Fitting a minibinder to methanogenesis marker 17 protein

How can a small helical protein cover a surface that is both greasy and charged? The site on methanogenesis marker 17 protein, from a Thermoplasmata archaeon, mixes nonpolar strand and loop residues with acidic and basic side chains. A binder has to bury the first kind without leaving the second short of water or polar partners. All structures and binding effects here are computed, and none is measured.

Target sequence: MRVVKLWDERSNFPLIPELVALAHSFKDKVGIVNARYGKRMVSSAVPLNMKEISKDLFVEIVDYDIPNNTMLYIGKIEPHEIVALDWIVMRAREDVNFMIHLVKEISISIDPFEEAKEVLGSIKSEGLFYEDERSTIILGKSLDDVKKFAER

Starting binder, 65 residues: MIDEEDEDILDELLDLFEEFRENRTAEVRDAAIDFIREHKAVIIRIAKEAPGESLYEYLKRRRRR

Backbone model:
Amino acid sequence: MRVVKLWDERSNFPLIPELVALAHSFKDKVGIVNARYGKRMVSSAVPLNMKEISKDLFVEIVDYDIPNNTMLYIGKIEPHEIVALDWIVMRAREDVNFMIHLVKEISISIDPFEEAKEVLGSIKSEGLFYEDERSTIILGKSLDDVKKFAER
Amino acid sequence: MIDEEDEDILDELLDLFEEFRENRTAEVRDAAIDFIREHKAVIIRIAKEAPGESLYEYLKRRRRR
Repeated sequence: MRVVKLWDERSNFPLIPELVALAHSFKDKVGIVNARYGKRMVSSAVPLNMKEISKDLFVEIVDYDIPNNTMLYIGKIEPHEIVALDWIVMRAREDVNFMIHLVKEISISIDPFEEAKEVLGSIKSEGLFYEDERSTIILGKSLDDVKKFAER
Repeated sequence: MIDEEDEDILDELLDLFEEFRENRTAEVRDAAIDFIREHKAVIIRIAKEAPGESLYEYLKRRRRR
């Protein structure tokens, strides 16, 4: 995946403290937390132990250009290609504001569009939970909707 | 190769980046995002000329010449 850094600035999304707390509730898991922020997606950028996600790690995804496999972002950290998958899913599901993407196996190279088609085909227009051998994806309209999966 | 239309796009893009950074209203930020997405083909092409820096820093450097 190619990236375009638009400018080098940390996200000012007001709910970042709540996203950090949400991430920390997923014990012994590796993943990414994402949230809708107007026309952007705020993301913790890179699969990490969820307890290590901090306020300074968040970037803002502006667009993903599928034909060029190129992500346009604002932030200090280069987003992982998994974030492109999350962008496509979030964009297709306008009812969703929060996403937890847990990774069972870190893939170095994926096709974000093909993987997003697999996820969206499985959950269709209303599904909020996807799981396969590599990942778990949890969607929610609110933070509370997503938090209840952390206790499972 | 940057033509006159590309130059106009890059000039407006830099102005929008400055406004985006200075004005935190949702309306201003959403308008800047819409412009970026409308011209992403130009942005992606020009970004290849700015390795190791942000597009914003490249455009500032370029304007001051």

Each mutant carries two replacements in the binder, so their separate effects remain uncertain. It is compared with the baseline, the best design so far, and takes over only if it is predicted to bind better.

Binder Asp30 rests against target Lys39, while binder Lys40 forms salt bridges with target Asp63 and Asp65. What does D30E/K40H do to binding?

Prediction: Reduced binding. Glu30 pairs with target Arg40, but His40 only grazes the two aspartates. Losing their bridges to a shorter, mostly neutral side chain may outweigh the new pair.

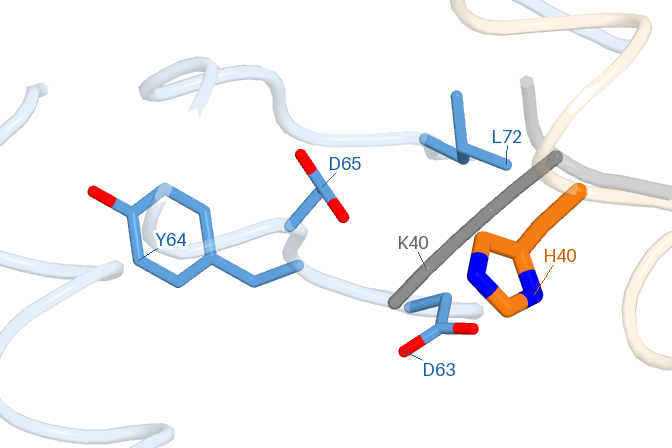
K40H near target Asp63, Tyr64, Asp65 and Leu72, with the old side chain gray, the new one orange and target residues blue. The close-ups each come from a single predicted structure, whose polar contacts are dashed; a bond that most other predictions lack is treated as absent in the text.

In the binder's loops, Arg24 pairs with target Glu9 and Ser54 lies against target Lys5 and Trp7. Gain, loss or no change from R24E/S54T?

Prediction: Loss. Thr54 keeps serine's contacts, whereas Glu24 merely brushes target Asn12. Removing the positive partner of Glu9 is the likelier cause.

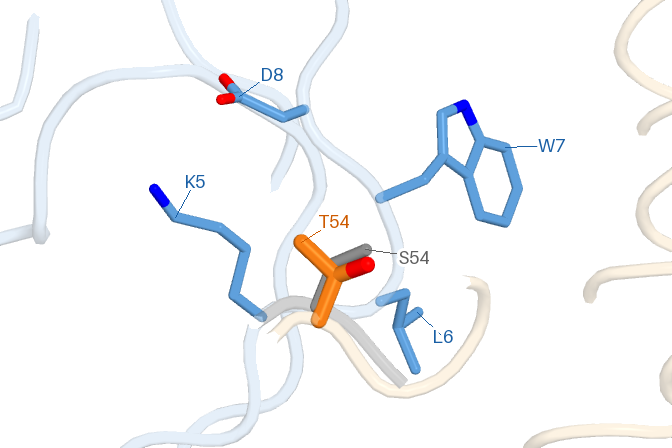
S54T beside target Lys5, Leu6, Trp7 and Asp8.

Binder Arg29 hydrogen-bonds to target Asn12, close to the like charge of target Arg40. Binder Leu55 touches target Leu6 and makes backbone hydrogen bonds with it and Lys5. Is R29T/L55I a better binder than the baseline?

Prediction: No, they are about on par. Thr29 sits against Arg40, perhaps trading a hydrogen bond for less repulsion. Ile55, still nonpolar, preserves leucine's contacts and adds target Val4.

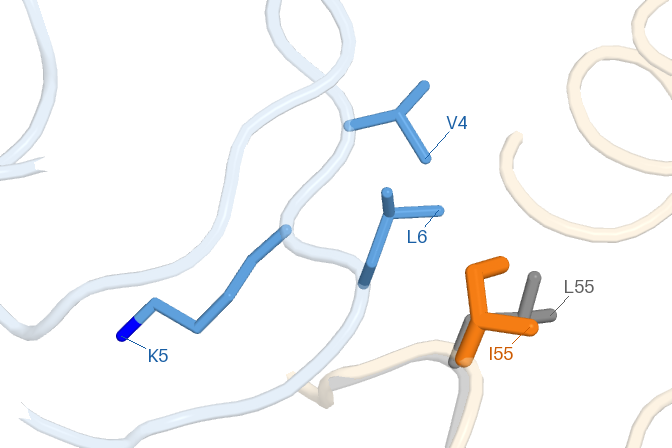
L55I beside target Val4, Lys5 and Leu6.

Phe17, in the binder's first helix, covers target Leu6 and Trp7. Ile44, in its second, meets target Asp65, Thr70 and Leu72. Good or bad for binding: F17Y/I44L?

Prediction: Bad. Tyr17 hydrogen-bonds to the Leu6 backbone but stops packing against that residue, and Leu44 loses Leu72. The new bond apparently cannot repay the lost nonpolar contact.

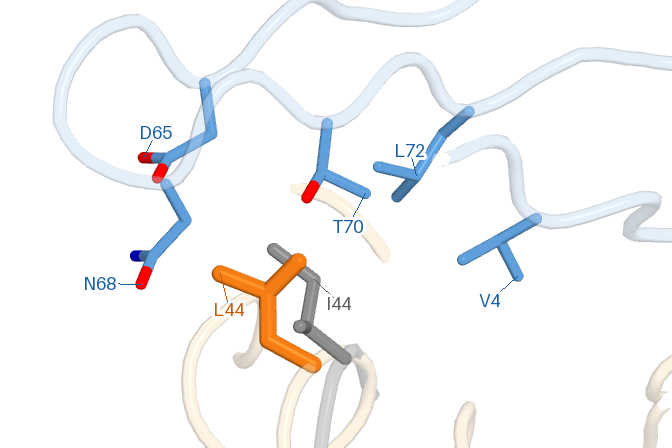
I44L among target Val4, Asp65, Asn68, Thr70 and Leu72.

Binder Phe20 nestles against target Trp7, Arg40 and Ile74, and binder Ser54 against target Lys5 and Trp7. Does F20T/S54F bind less or more avidly than the baseline?

Prediction: Far less avidly. No reliable complex emerges, so there are no new contacts to read. Threonine may leave a gap where the ring was, or Phe54 may crowd the loop.

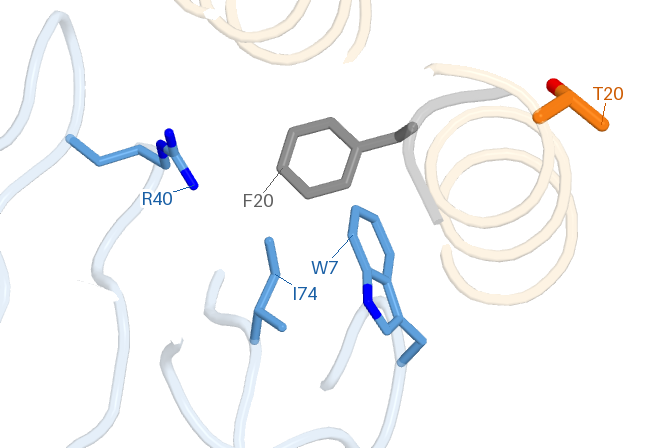
F20T laid onto the baseline's pose, with target Trp7, Arg40 and Ile74.

On the binder's second helix, Ile33 touches target Arg40 and Val62, and Ile36 touches target Leu6. Can I33Q/I36L out-bind the baseline?

Prediction: No, it falls far short. Gln33 hydrogen-bonds to the backbone of target Lys39 and Val62, while binder Arg37 loses its bond to Val62. Leu36 still reaches Leu6. A polar amide may suit this spot poorly, though leucine's different branching could also matter.

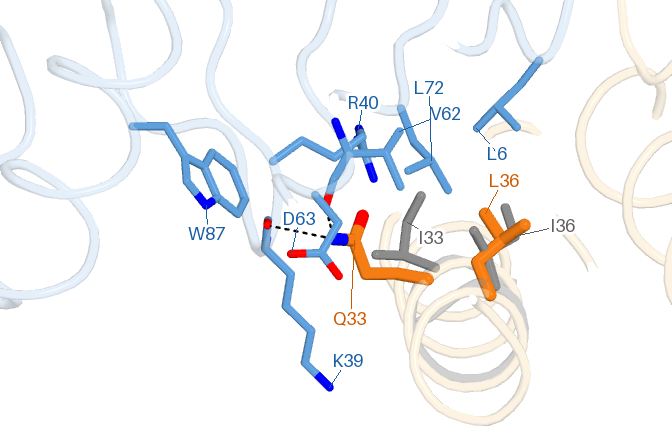
I33Q/I36L with target Leu6, Lys39, Arg40, Val62, Asp63, Leu72 and Trp87.

Binder Lys40 bridges target Asp63 and Asp65. Binder Tyr56 leans on target Trp7 and shares a backbone hydrogen bond with target Leu6. How does K40G/Y56A affect binding?

Prediction: Reduced binding. Ala56 retains both contacts, but Gly40 makes no lasting ones. Glycine probably costs both polar contact with the aspartates and some helix stability.

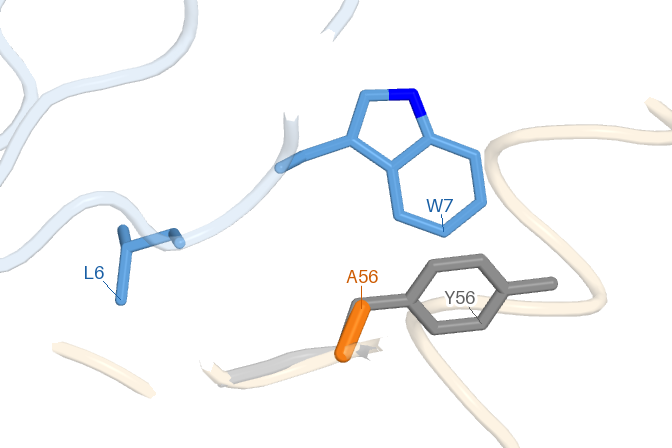
Y56A beside target Leu6 and Trp7.

Binder Ile36 meets target Leu6, and binder Arg37 hydrogen-bonds to the backbone of target Lys39 and Val62. Gain, loss or no change from I36M/R37Y?

Prediction: A large loss. Met36 stays on Leu6, and Tyr37 lies against Lys39 and Val62 without bonding to either. Those backbone groups may need arginine's donors, and flexible methionine may fit less snugly.

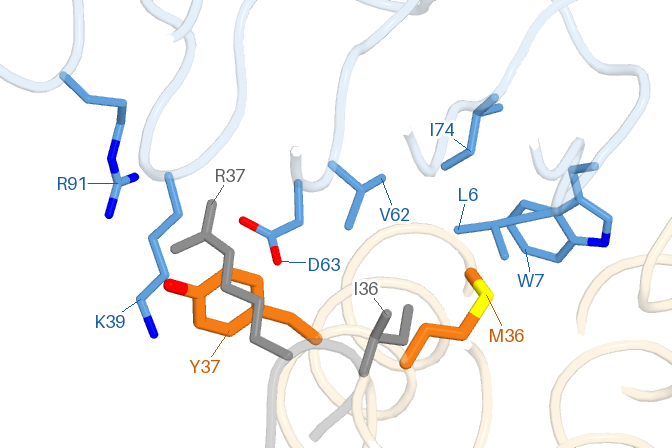
I36M/R37Y with target Leu6, Trp7, Lys39, Val62, Asp63, Ile74 and Arg91.

Binder Ile43 only skims target Val4, Leu6 and Leu72, while binder Leu55 holds target Lys5 and Leu6. Is I43V/L55V the better binder?

Prediction: No, it is roughly level with the baseline. Val43 settles against Leu72, and Val55 keeps leucine's packing and backbone bonds. Both sites seem to accept a smaller nonpolar group.

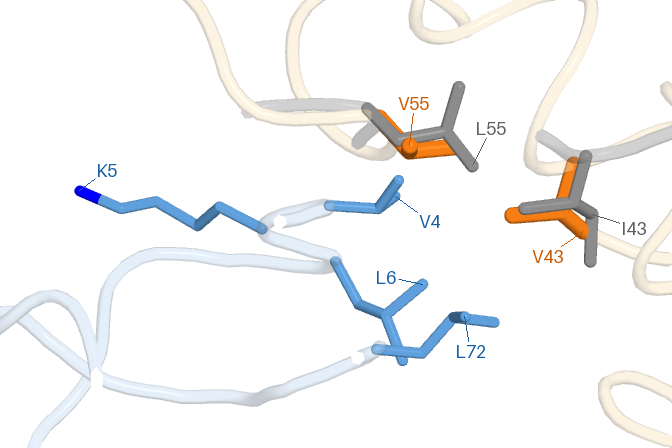
I43V/L55V with target Val4, Lys5, Leu6 and Leu72.

Leu55 and Tyr56 anchor the binder's third helix to the backbone of target Lys5 and Leu6, with Tyr56 also touching target Trp7. Good or bad for binding: L55P/Y56H?

Prediction: Neither good nor bad. Those backbone bonds vanish, Pro55 rests on target Val4, and His56 has no steady partner. The tie is surprising, but proline's nonpolar ring and new bridges from binder Arg29 to target Glu9 and Glu60 may compensate.

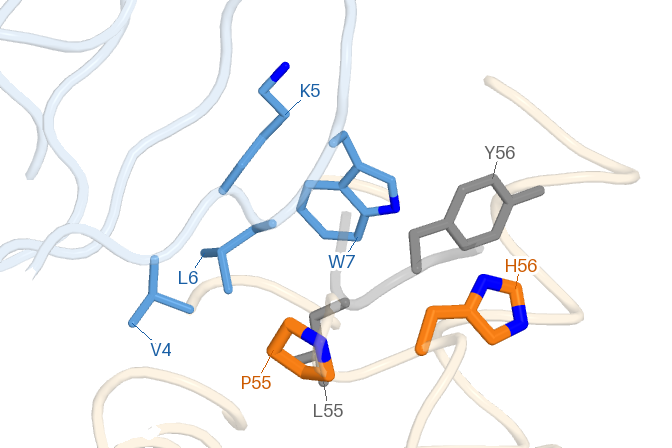
L55P/Y56H with target Val4, Lys5, Leu6 and Trp7.

Binder Ile36 and Ala47 contact target Leu6 and Val4, respectively. Does I36F/A47V bind less or more avidly than the baseline?

Prediction: Far less avidly. Phe36 additionally reaches target Trp7, and Val47 reaches target Arg2, yet binder Arg37 and Lys40 lose packing against target Asp63 and Asp65. The added bulk may disturb how the helix sits.

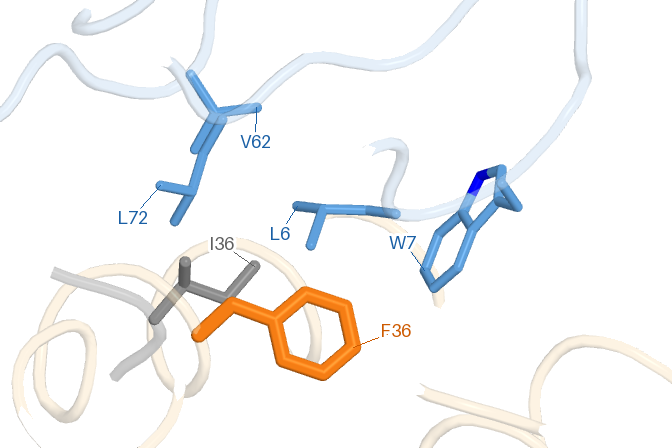
I36F with target Leu6, Trp7, Val62 and Leu72.

Binder Arg29 bonds to target Asn12, and binder Arg37 to the backbone of target Lys39 and Val62. Can R29Y/R37G out-bind the baseline?

Prediction: No, it falls short. Tyr29 spreads over target Trp7, Arg40 and Ile74 and hydrogen-bonds to Glu60, but Gly37 holds nothing. As with Tyr37, the missing bonds to the target backbone are a plausible cause.

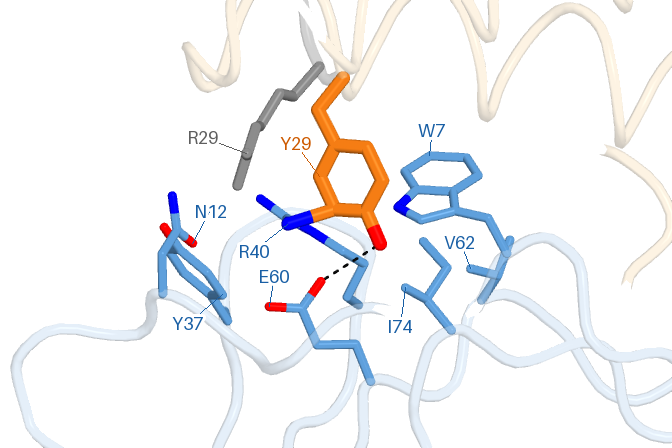
R29Y among target Trp7, Asn12, Tyr37, Arg40, Glu60, Val62 and Ile74.

Binder Asp34 packs and pairs with target Lys39, and binder Leu55 sits along target Lys5 and Leu6. What does D34E/L55G do to binding?

Prediction: Greatly reduced binding. Glu34 keeps the salt bridge, while Gly55 loses all steady contact. Since Pro55 also lacks the backbone bonds yet ties, the missing nonpolar side chain and added flexibility are likelier explanations.

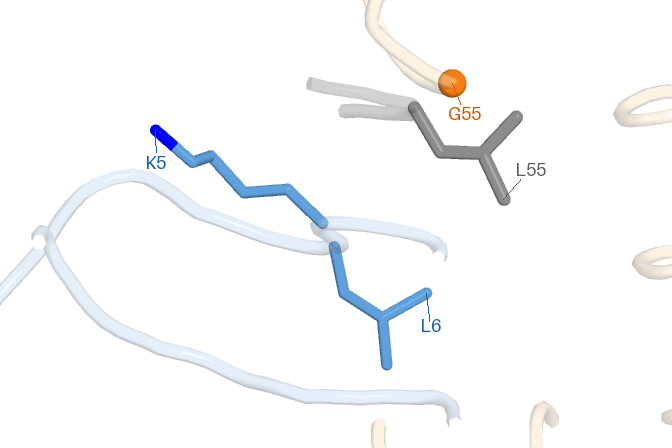
L55G beside target Lys5 and Leu6.

Binder Asp30 touches target Lys39, and binder Lys40 pairs with target Asp63 and Asp65. Gain, loss or no change from D30N/K40N?

Prediction: Essentially no change. Asn30 stays against Lys39, Asn40 hydrogen-bonds to Asp63, and binder Arg37 picks up target Trp87. Position 40 may therefore manage without a charge if it keeps a polar bond, which histidine and glycine do not.

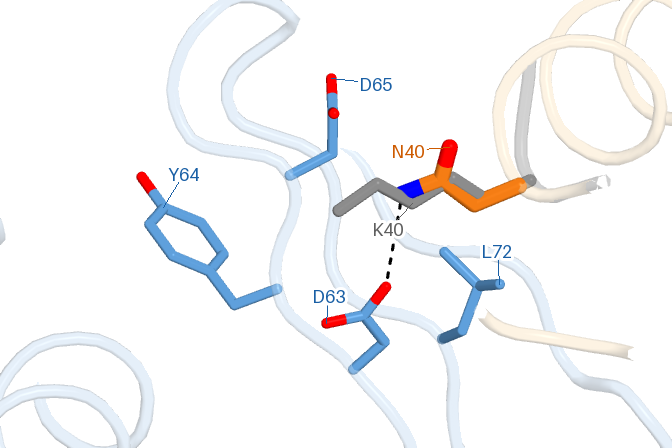
K40N near target Asp63, Tyr64, Asp65 and Leu72.

Binder Asp30 lies on target Lys39, and binder Ile43 hovers at the edge of target Val4, Leu6 and Leu72. Is D30S/I43R a better binder than the baseline?

Prediction: No, it is a far poorer one, with no dependable bound arrangement. Position 30 seems to tolerate losing its charge, so suspicion falls on Arg43, a long, charged group facing a nonpolar patch.

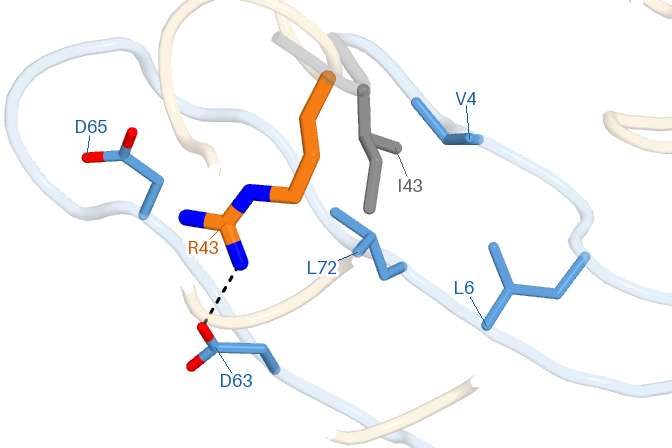
I43R with target Val4, Leu6, Asp63, Asp65 and Leu72.

Binder Ala26 has no steady target contact, and binder Arg29 bonds to target Asn12 near target Arg40. Good or bad for binding: A26E/R29K?

Prediction: Good, and this mutant becomes the baseline. Glu26 hydrogen-bonds to target Asn12 and Tyr37 and pairs with Arg40, as binder Asp30 now does too. Lys29 remains near Arg40 but bridges to target Glu60. This network of complementary charges probably accounts for the gain.

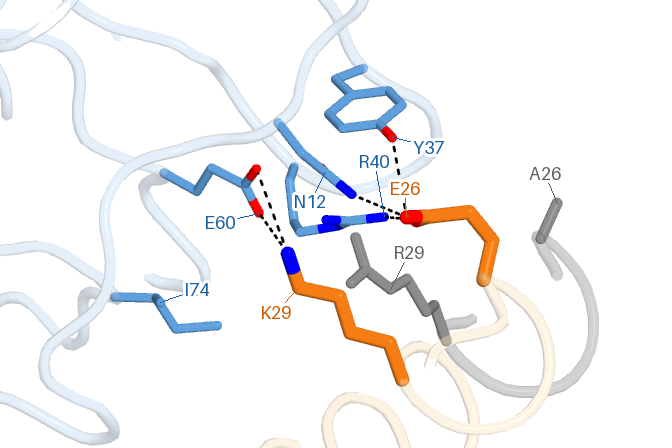
A26E/R29K with target Asn12, Tyr37, Arg40, Glu60 and Ile74.

In this baseline, binder Phe17 covers target Leu6 and Trp7, while binder Leu55 touches Leu6 and makes a backbone bond with target Lys5. Does F17I/L55V bind less or more avidly?

Prediction: More avidly, so both replacements join the baseline. Ile17 touches only Trp7, and Val55 makes backbone bonds to both Lys5 and Leu6. Smaller side chains may let the binder seat better, but Val55 also appears in an earlier tie, and the contacts do not settle the cause.

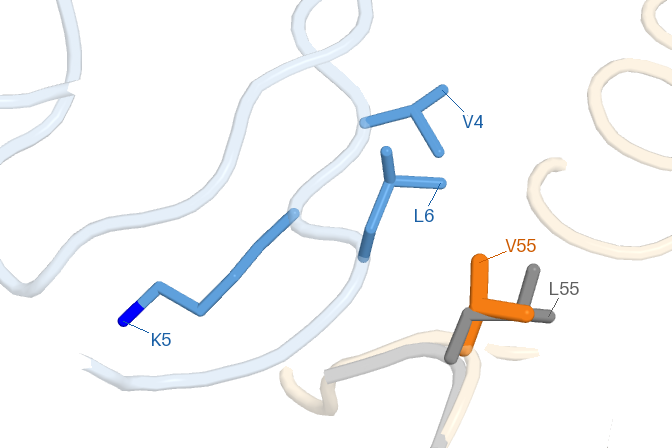
L55V beside target Val4, Lys5 and Leu6.

Binder Ala41 makes no regular contact with the target, and binder Ser54 now touches only target Lys5. Can A41Q/S54P out-bind the baseline?

Prediction: No, it roughly ties and is not kept. Pro54 stays on Lys5, and Gln41 hydrogen-bonds to target Asp65 and Asn68. These peripheral bonds may do little more than replace bonds to water.

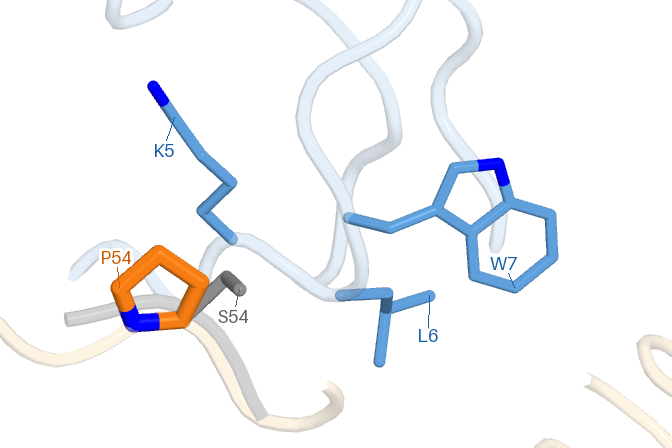
S54P beside target Lys5, Leu6 and Trp7.

Binder Arg24 pairs with target Glu9, and binder Ile33 fits against target Arg40 and Val62. How does R24Y/I33W affect binding?

Prediction: Greatly reduced binding. Tyr24 gives up the bridge and scarcely reaches target Asn12. Trp33 adds target Trp7, Lys39 and Ile74, but the bridges from binder Lys29 to target Glu60 and from binder Asp30 to target Arg40 disappear. The large ring probably disrupts that network.

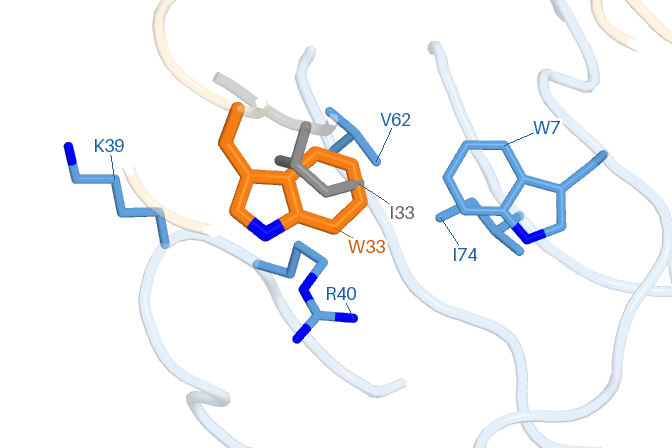
I33W among target Trp7, Lys39, Arg40, Val62 and Ile74.

The best design overall carries F17I/A26E/R29K/L55V. It is predicted to bind far better than the start, and its interface is modelled with confidence.

Final binder: MIDEEDEDILDELLDLIEEFRENRTEEVKDAAIDFIREHKAVIIRIAKEAPGESVYEYLKRRRRR

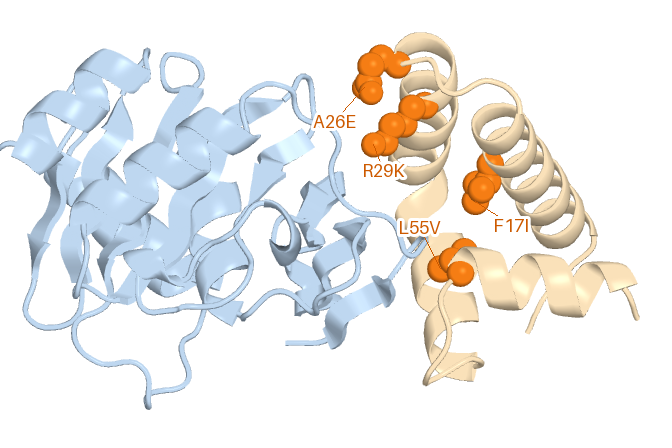
The final complex, with the target pale blue, the binder pale orange and side chains that differ from the start as orange spheres.

What does this target want from a binder? The predictions favor a close-fitting nonpolar center: binder Ile17 and Phe20 on target Trp7, Ile33 on Val62, Ile36 on Leu6, Ile44 on Leu72 and Ala47 on Val4. Binder position 43 suits isoleucine or valine, and position 55 a nonpolar side chain such as valine.

Around that center they favor matched polar partners: binder Glu26 and Asp30 for target Arg40, Lys29 for Glu60, Arg24 for Glu9, and Asp34 for Lys39. Binder Arg37 should keep a hydrogen bond to the target backbone, and position 40 needs a donor for target Asp63, either lysine or asparagine.

They disfavor glycine at binder positions 37, 40 and 55, arginine at 43, glutamine or tryptophan at 33, and every tested departure from Phe20, Arg24 and Ile36, though each warning rests on paired replacements. Extra contacts alone do not bring better predicted binding, especially when bulk comes at the expense of existing polar bonds.